The starting design is an 81-residue minibinder that pairs one of its strands with a stretch of the flagellar protein FlhE from Salinicola and sets a helix against the neighbouring surface. All structures described here are computed, and every effect on binding is a prediction rather than a measurement.

Target sequence: MALMAILMVGWDVPVWAADGSWVVKIPRQTVFVSDRPMESEPIQPLTAMNGAEIAGVRWTFRTSVSAPGLKLWLCQADRCQRLTRNRGETQHFSGRSAAAPFRLRFQWSPDSHHGTRLVISDAQLIVDYRQ

Starting binder sequence: GSFRKSPDIAEYVKNHPEIHTFYYGKFRVFYIEIPLSDGKILYGFAIEDENGEWYYEAKEDLNSEEFDEFIKEMFDFLDSQ

This is the structural model for those sequences.
């Protein structure tokens, strides 16, 4: 018998202790070839996170085409983590407020990709927090 | 080209929640593709500033080089504000 399971925890086994987590799907993002960085809409939980601190953050996303020259960051205010893989985890934001919004920042610098655009899709952020 | 004030575009954007957005500084930018009846595509940018003012420009039937020029025109407009 084949066991088919789609588990959020199957992405990573977090190494940090947390009291809970919030998960947000990030809407599709169109990225243009430009020397100017762009940002997503704010990414934040729908429920109040009174007193919660970040234990760790996990992410995933897809790109519509091969995107050499794409730079992608996950930022909370002035603190940014470069995302070099389509999936990963970080403690770069640990201890900061879990209620403060994040943004993706992206820049797809000119190389040899003219007249095109990239779509970042299936993007998801998981923030593990302590209360 | 020249982005011009366009309060009417705000209603279009509100009625099309599938439109992708991004921010550039304090501007919220909406990228619009509209297929035309002759098979061409209209490419548009709607822009909302921090004061709620709306700007719009659109161009149709752009080739790759013209599309890159339109992107540059859009960012140059934003930088000039």
């Amino acid at each position: 018998m084949a066991l088919m399971a789609i588990l959020m925890v199957g992405w990573d086994v977090p190494v940090w202790a947390a009291d809970g987590s919030w998960v947000v799907k990030i809407p599709r993002q169109t990225v243009f070839v430009s020397d100017r960085p762009m940002e997503s809409e704010p990414i934040q939980p729908l429920t109040a996170m009174n007193g919660a601190e970040i234990a760790g953050v996990r992410w995933t996303f897809r790109t519509s085409v091969s995107a050499p020259g794409l730079k992608l960051w996950l930022c909370q205010a002035d603190r940014c983590q470069r995302l070099t893989r389509n999936r990963g985890e970080t403690q770069h934001f640990s201890g900061r407020s879990a209620a403060a919004p994040f943004r993706l920042r992206f820049q797809w610098s000119p190389d040899s990709h003219h007249g095109t655009r990239l779509v970042i899709s299936d993007a998801q952020l998981i923030v593990d927090y302590r209360q | 080209g020249s982005f011009r004030k366009s309060p009417d575009i705000a209603e279009y954007v509100k009625n099309h929640p599938e439109i992708h957005t991004f921010y550039y500084g304090k501007f919220r930018v909406f990228y619009i593709e509209i297929p035309l009846s002759d098979g061409k595509i209209l490419y548009g940018f709607a822009i909302e500033d921090e004061n709620g003012e709306w700007y719009y420009e659109a161009k149709e039937d752009l080739n790759s080089e013209e599309f890159d020029e339109f992107i540059k025109e859009m960012f140059d407009f934003l930088d000039s504000q």

In the binder's first strand, Tyr23 hydrogen-bonds backbone to backbone with target Glu39. Binder residues Phe22, Tyr31, Phe45, Phe67 and Ile71 gather around the ring of target Phe32. Salt bridges accompany this hydrophobic cluster, joining binder Arg28 to target Glu41, binder Glu33 to target Arg117, and binder Asp76 and Asp79 to target Arg36. Each round makes one mutation in the running best, initially this design, and is judged against it.

## Round 1: Thr21

Proline in place of Thr21 is predicted to improve binding. In the loop before the first strand, threonine hydrogen-bonds to target Glu41, whereas proline rests against it. The adjacent binder His20 gains contact with target Pro27, giving up its packing against target Arg28 and its hydrogen bond to target Thr30. Proline restricts backbone rotation and may hold the loop in a shape that suits this surface. The mutation is carried forward.

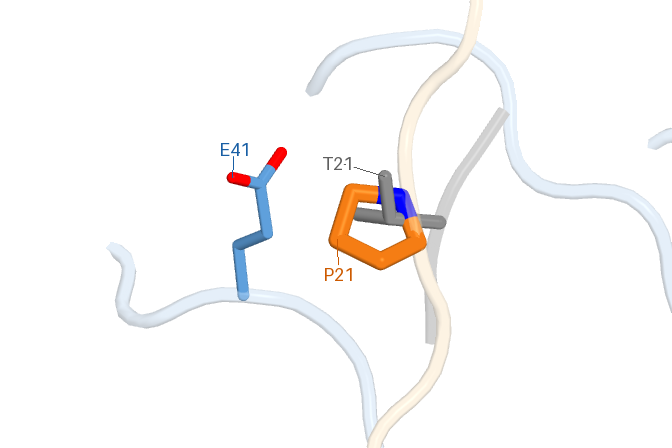
Proline in place of Thr21 beside target Glu41, with the old side chain in gray, the new one in orange and the target in blue. These views use one predicted model apiece and draw its polar contacts as dashes; the text follows the consensus of the predictions, so the two can differ.

## Round 2: Glu33

With aspartate in place of Glu33, predicted affinity is essentially unchanged, and the running best stands. The glutamate, on the second strand, forms a salt bridge with target Arg117, while aspartate, a methylene shorter, makes no lasting contact. The bridge appears to contribute little, as is common where water competes for both charges.

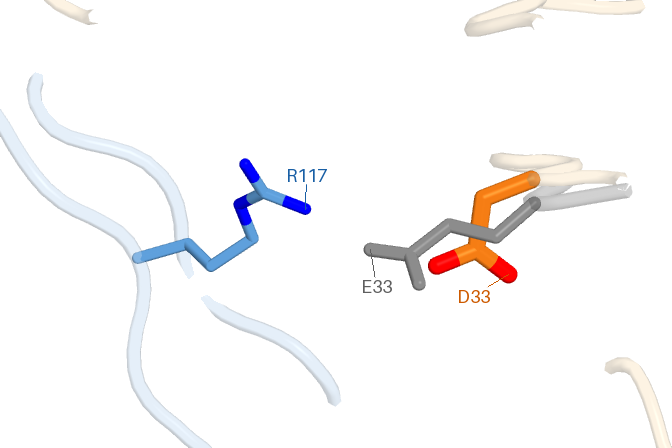
Aspartate in place of Glu33, shown with target Arg117.

## Round 3: Phe75

Glutamine in place of Phe75 makes little difference to predicted binding and is not kept. From the second helix, phenylalanine lies against target Ser34 and Met38. Glutamine retains the Ser34 contact and hydrogen-bonds to the backbone of target Val33, while binder Tyr24 now meets Met38. These gains may offset the loss of the ring.

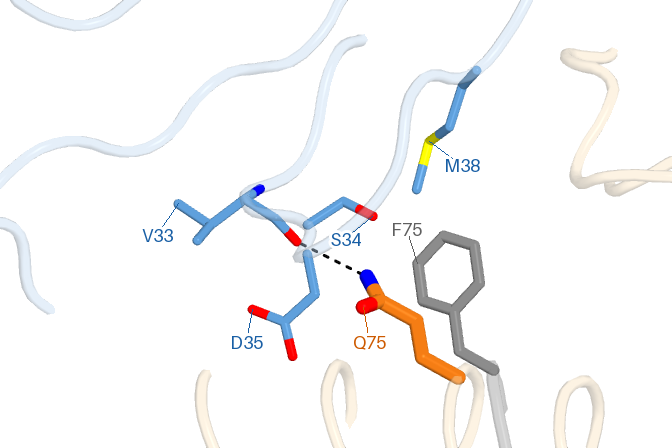
Glutamine in place of Phe75, with target Val33, Ser34, Asp35 and Met38.

## Round 4: Asp79

Tryptophan in place of Asp79 leaves predicted affinity about level, so aspartate stays. Near the end of the second helix, a salt bridge with target Arg36 gives way to packing against the same arginine. Elsewhere, binder Phe22 reaches target Phe106 and binder Phe67 reaches target Thr116, while binder Pro21 parts from target Glu41. Arginine can associate with aromatic rings as well as carboxylates, which may make this an even exchange.

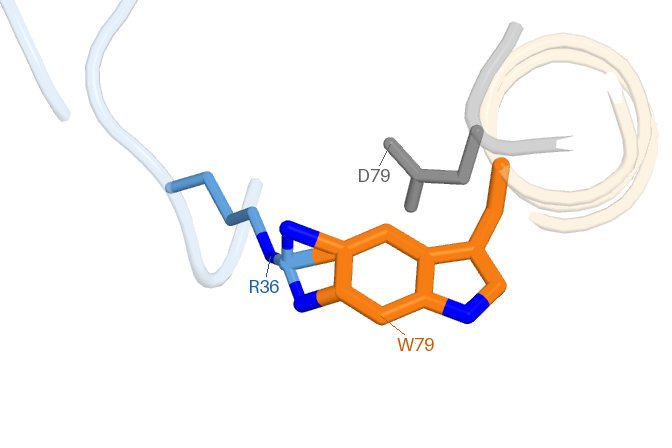
Tryptophan in place of Asp79, next to target Arg36.

## Round 5: Phe22

Tryptophan in place of Phe22 is predicted to impair binding and is set aside. This first-strand phenylalanine touches target Phe32 and Met38. Tryptophan keeps both partners, and also lies against target Thr30 and hydrogen-bonds to its backbone. The added contacts do not explain the decline, although the larger ring may fit the cluster less comfortably.

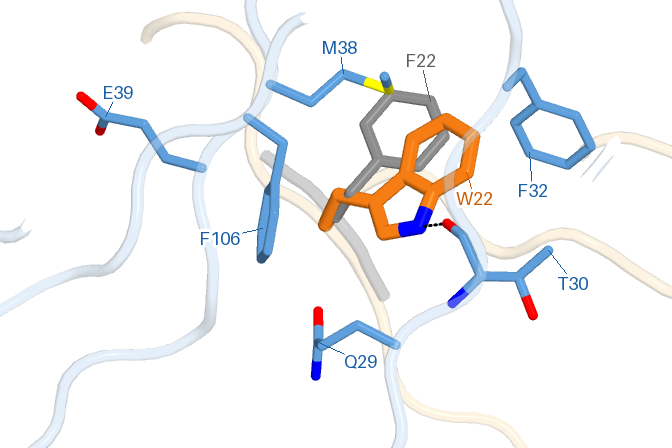
Tryptophan in place of Phe22, among target residues including Thr30, Phe32 and Met38.

## Round 6: Ile71

With tyrosine in place of Ile71, predicted affinity is much lower, and the running best keeps isoleucine. Both side chains reach from the second helix to target Phe32, so the partner is unchanged. A plausible inference is that a bulky, rigid ring with a polar tip is hard to accommodate where several other aromatic side chains already converge.

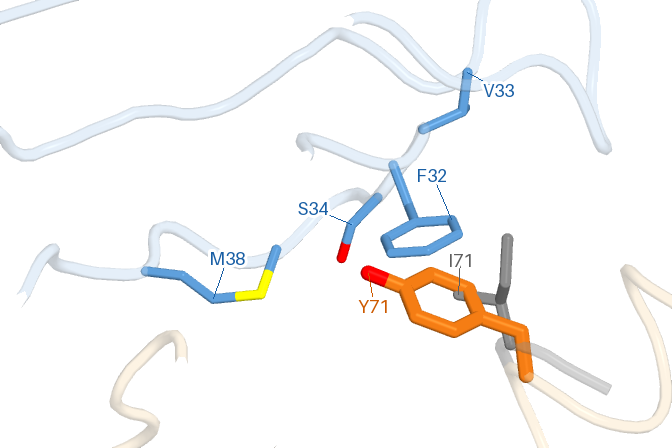
Tyrosine in place of Ile71, with target Phe32, Val33, Ser34 and Met38.

## Round 7: Tyr31

Glutamine in place of Tyr31 lowers predicted affinity and is not retained. The tyrosine, on the second strand, lies against target Phe32 and Arg117 and also hydrogen-bonds to the arginine. Glutamine preserves only the contact with Phe32. Its amide can form hydrogen bonds, but it seems to lack the reach or the broad face needed to engage both residues.

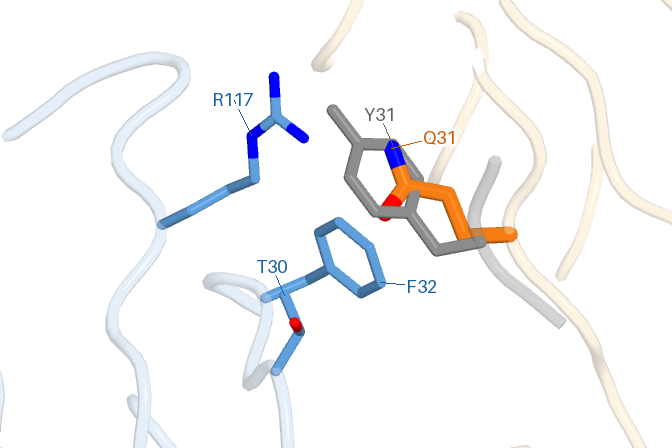
Glutamine in place of Tyr31, alongside target Thr30, Phe32 and Arg117.

## Round 8: Phe75

Tyrosine in place of Phe75 is predicted to impair binding, so phenylalanine remains. The original ring contacts target Ser34 and Met38, whereas tyrosine leaves both for target Arg36. The added hydroxyl may push the ring out of position. Since glutamine is tolerated here, polarity alone is an unlikely cause, and the length of the rigid side chain is a more plausible one.

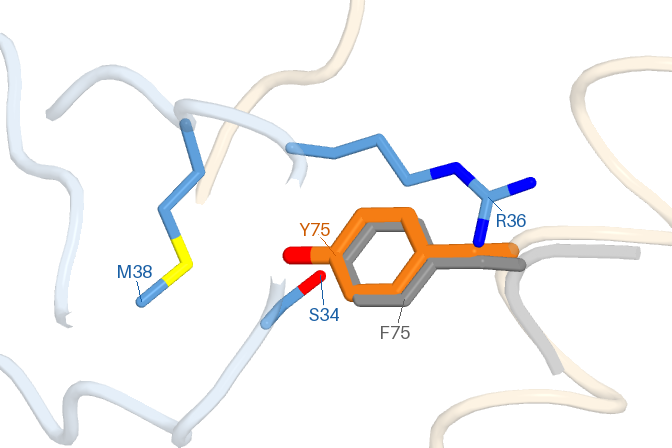
Tyrosine in place of Phe75, shown with target Ser34, Arg36 and Met38.

## Round 9: Ser64

Glutamine in place of Ser64 has no appreciable effect on predicted binding, and the running best is unchanged. Serine, in the second helix, only grazes target Gly115. The longer glutamine reaches target Thr116, as now do binder Phe67 and Asp68, and binder Phe22 meets target Phe106. Extra contact with the loop bearing Thr116 seems insufficient in itself to help.

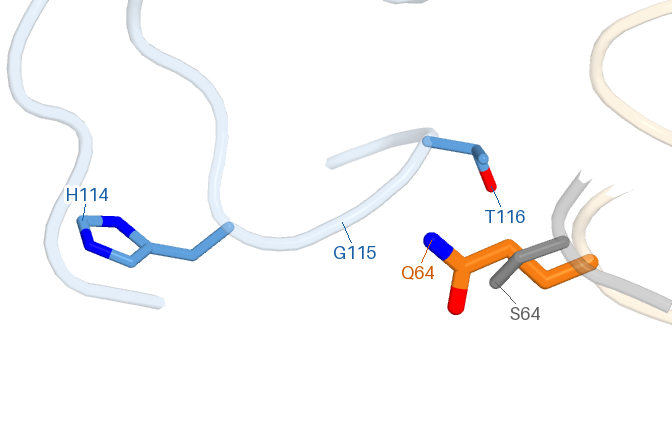
Glutamine in place of Ser64, near target His114, Gly115 and Thr116.

## Round 10: Phe45

Predicted affinity holds steady with isoleucine in place of Phe45, and the mutation is not adopted. The third-strand phenylalanine touches target Phe32, while isoleucine makes no consistent contact with the target. This ring appears to be a minor member of the cluster, perhaps because the others cover Phe32 adequately.

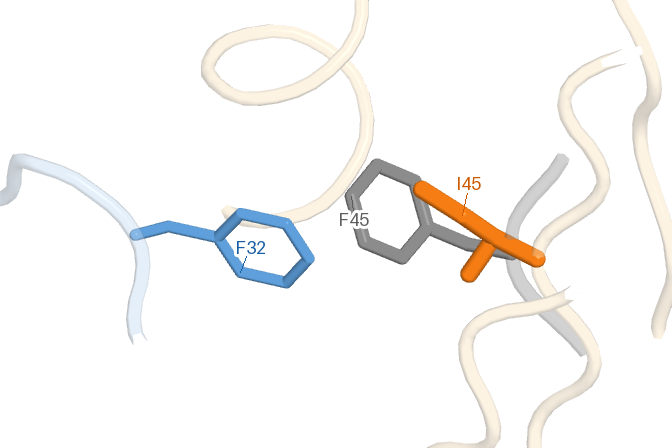
Isoleucine in place of Phe45, with target Phe32.

## Round 11: Pro21

Arginine in place of Pro21 is predicted to impair binding, and proline is retained. Arginine still lies against target Glu41 and adds a backbone hydrogen bond to target Gln29. Binder His20 returns from target Pro27 to Thr30, binder Arg28 regains its salt bridge with Glu41, and binder Tyr23 loses touch with target Ser40. Threonine and arginine both rank below proline, suggesting that a constrained loop matters more here than additional polar bonds.

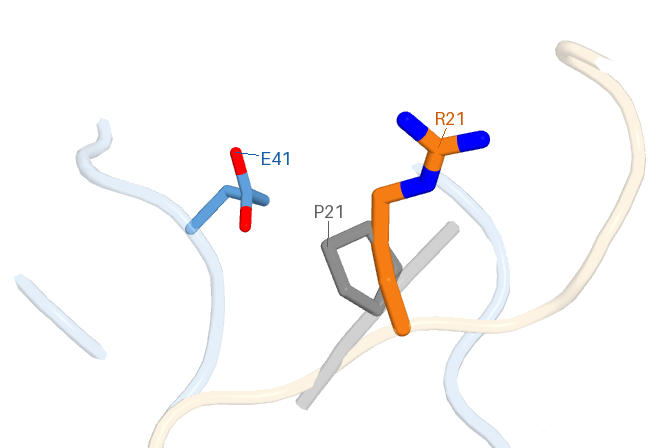
Arginine in place of Pro21, beside target Glu41.

## Round 12: Ile71

Serine in place of Ile71 leaves predicted binding much as it was and is not carried forward. The packing against target Phe32 disappears, and serine merely brushes target Val33. Set beside the tyrosine variant, this suggests that the position tolerates too little volume far more readily than too much.

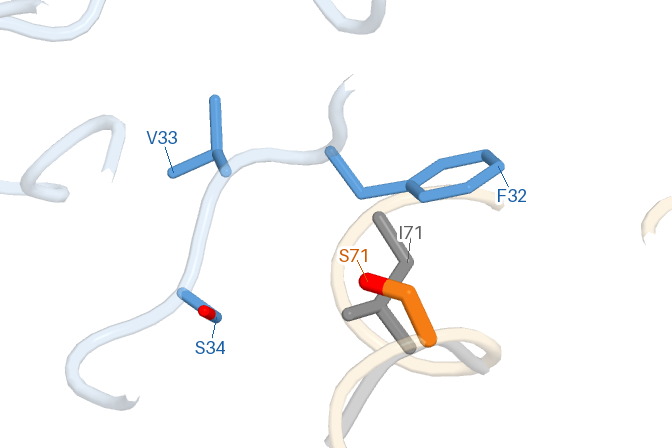
Serine in place of Ile71, with target Phe32, Val33 and Ser34.

## Round 13: Tyr31

With leucine in place of Tyr31, predicted affinity is lower, so tyrosine stays. Like glutamine, leucine maintains contact with target Phe32 but neither rests against target Arg117 nor hydrogen-bonds to it. That polar and hydrophobic replacements share this loss points to the arginine interaction as important, although neither variant separates the role of the ring from that of the hydroxyl.

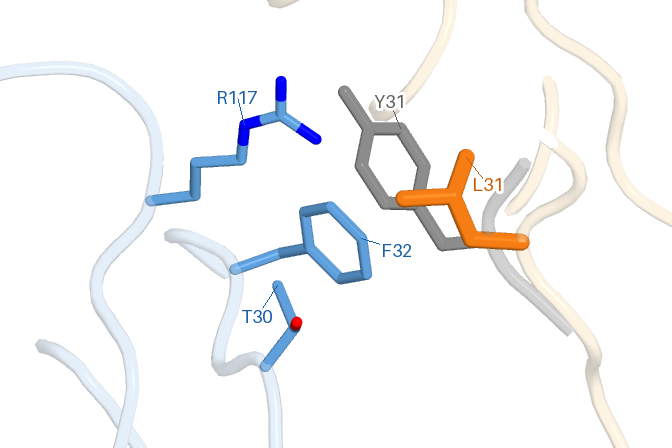
Leucine in place of Tyr31, shown with target Thr30, Phe32 and Arg117.

## Round 14: Ile19

Threonine in place of Ile19 is predicted to be neutral for binding, and the running best stands. Neither residue has a persistent contact with the target from this site in the loop before the first strand. The result is consistent with an exchange between two β-branched side chains outside the interface.

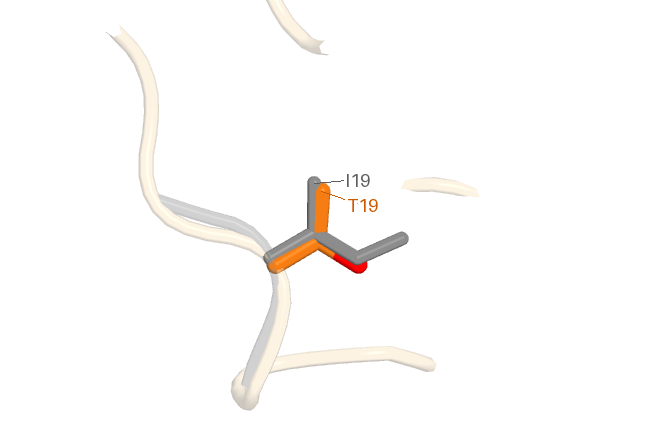
Threonine in place of Ile19, with no target residue near enough to be drawn.

## Round 15: Asp8

Glutamate in place of Asp8 gives higher predicted affinity and joins Pro21 in the running best. The position lies in the first helix, and neither side chain engages the target in a sustained way, so the contacts offer no explanation. Glutamate generally suits a helix better than aspartate does and might steady the fold, but this is conjecture.

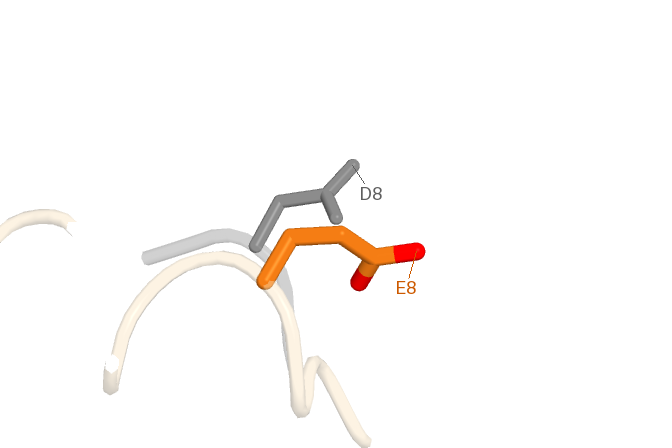
Glutamate in place of Asp8, with no target residue close enough to appear.

## Round 16: Tyr43

With isoleucine in place of Tyr43, predicted affinity is about the same, and the mutation is left out. The third-strand tyrosine makes only glancing contact with target Arg117, and isoleucine has no regular partner on the target. Binder Tyr31 gains target Thr30 and binder Phe67 gains target Thr116, while binder Tyr23 loses target Pro42. The ring at position 43 therefore seems peripheral.

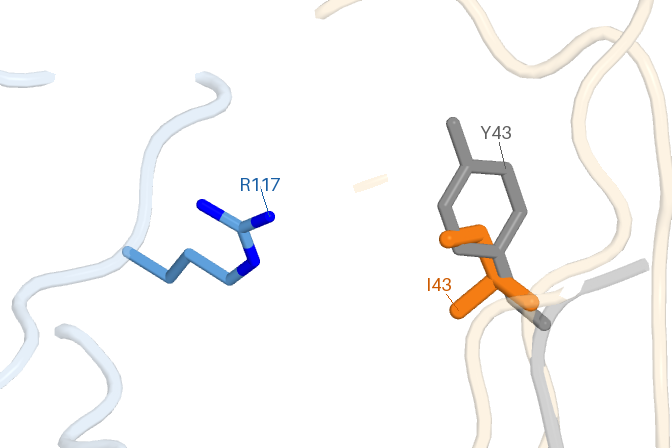
Isoleucine in place of Tyr43, near target Arg117.

## Round 17: Ile71

Valine in place of Ile71 is predicted to improve binding and is carried forward with Glu8 and Pro21. Though a carbon smaller, valine still rests against target Phe32. Binder Tyr31 gains contact with target Thr30, and binder Phe67 with target Thr116, but the same additions bring no net benefit in round 16. Valine may instead help by easing crowding while keeping the hydrophobic contact that serine forfeits.

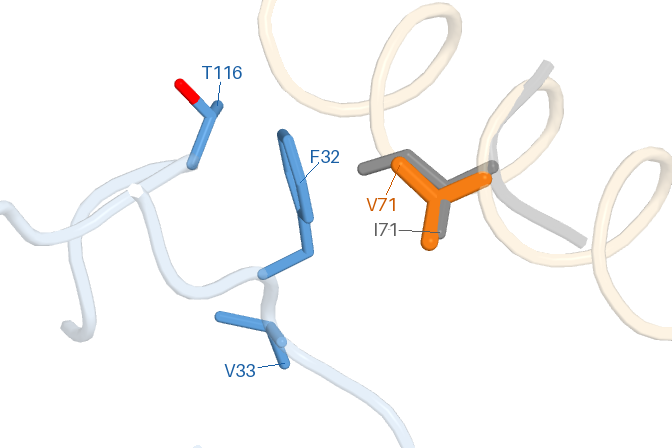
Valine in place of Ile71, with target Phe32, Val33 and Thr116.

## Round 18: Val71

Methionine in place of Val71 yields lower predicted affinity, so valine remains. Methionine also touches target Phe32, but binder Tyr31 separates from target Thr30, and binder His20 loses a hydrogen bond to target Glu41. A backbone hydrogen bond between binder Pro21 and target Gln29 appears, as does a salt bridge from binder Arg28 to Glu41, apparently without compensating. The result fits the inference that space here is limited, even for a flexible side chain.

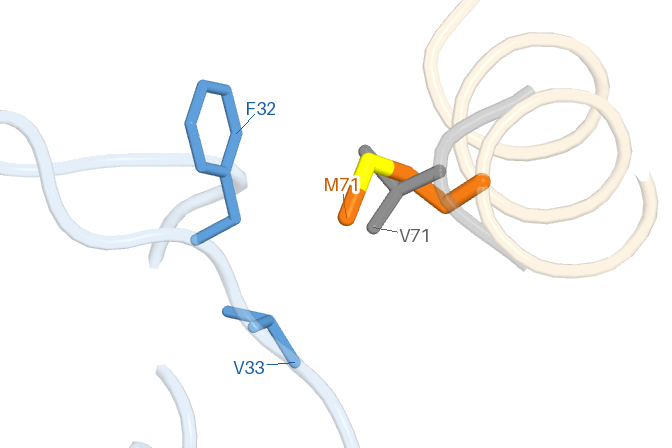
Methionine in place of Val71, beside target Phe32 and Val33.

## The resulting design and its interface

The highest-ranked design is that of round 17, which carries glutamate in place of Asp8, proline in place of Thr21 and valine in place of Ile71. Its predicted affinity is much higher than that of the starting design, and its interface is modelled with confidence.

Final binder sequence: GSFRKSPEIAEYVKNHPEIHPFYYGKFRVFYIEIPLSDGKILYGFAIEDENGEWYYEAKEDLNSEEFDEFVKEMFDFLDSQ

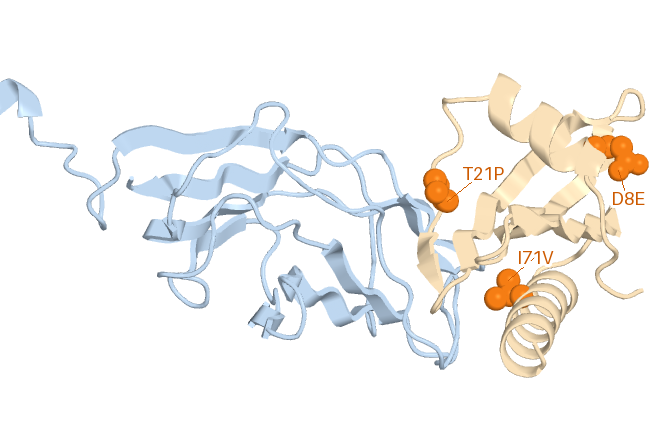
The whole final complex, with the target in pale blue, the binder in pale orange and the side chains that differ from the start as orange spheres.

The predictions favor a binder that surrounds target Phe32 closely without crowding it. Among the residues tried, they prefer phenylalanine at binder position 22, spanning target Phe32 and Met38, and a small hydrophobic valine at 71. At position 31 they favor tyrosine, which links Phe32 with target Arg117. Proline is preferred in the loop at 21, and glutamate at 8 for reasons the interface does not reveal. The backbone pairing of binder Tyr23 with target Glu39 and the salt bridge from binder Asp76 to target Arg36 are present in both the starting and final designs, though no mutation tests them.

Taken singly, several binder positions allow latitude in the models: 33 accepts aspartate, 43 and 45 accept isoleucine, 64 and 75 accept glutamine, and 79 accepts tryptophan. Additional contacts are thus no guarantee of higher predicted affinity. The predictions weigh against replacing the loop proline with arginine, giving up the hold of Tyr31 on target Arg117, and enlarging the side chains that face target Phe32 and Met38, whether with tryptophan at 22, tyrosine at 75, methionine at 71 or, above all, tyrosine at 71.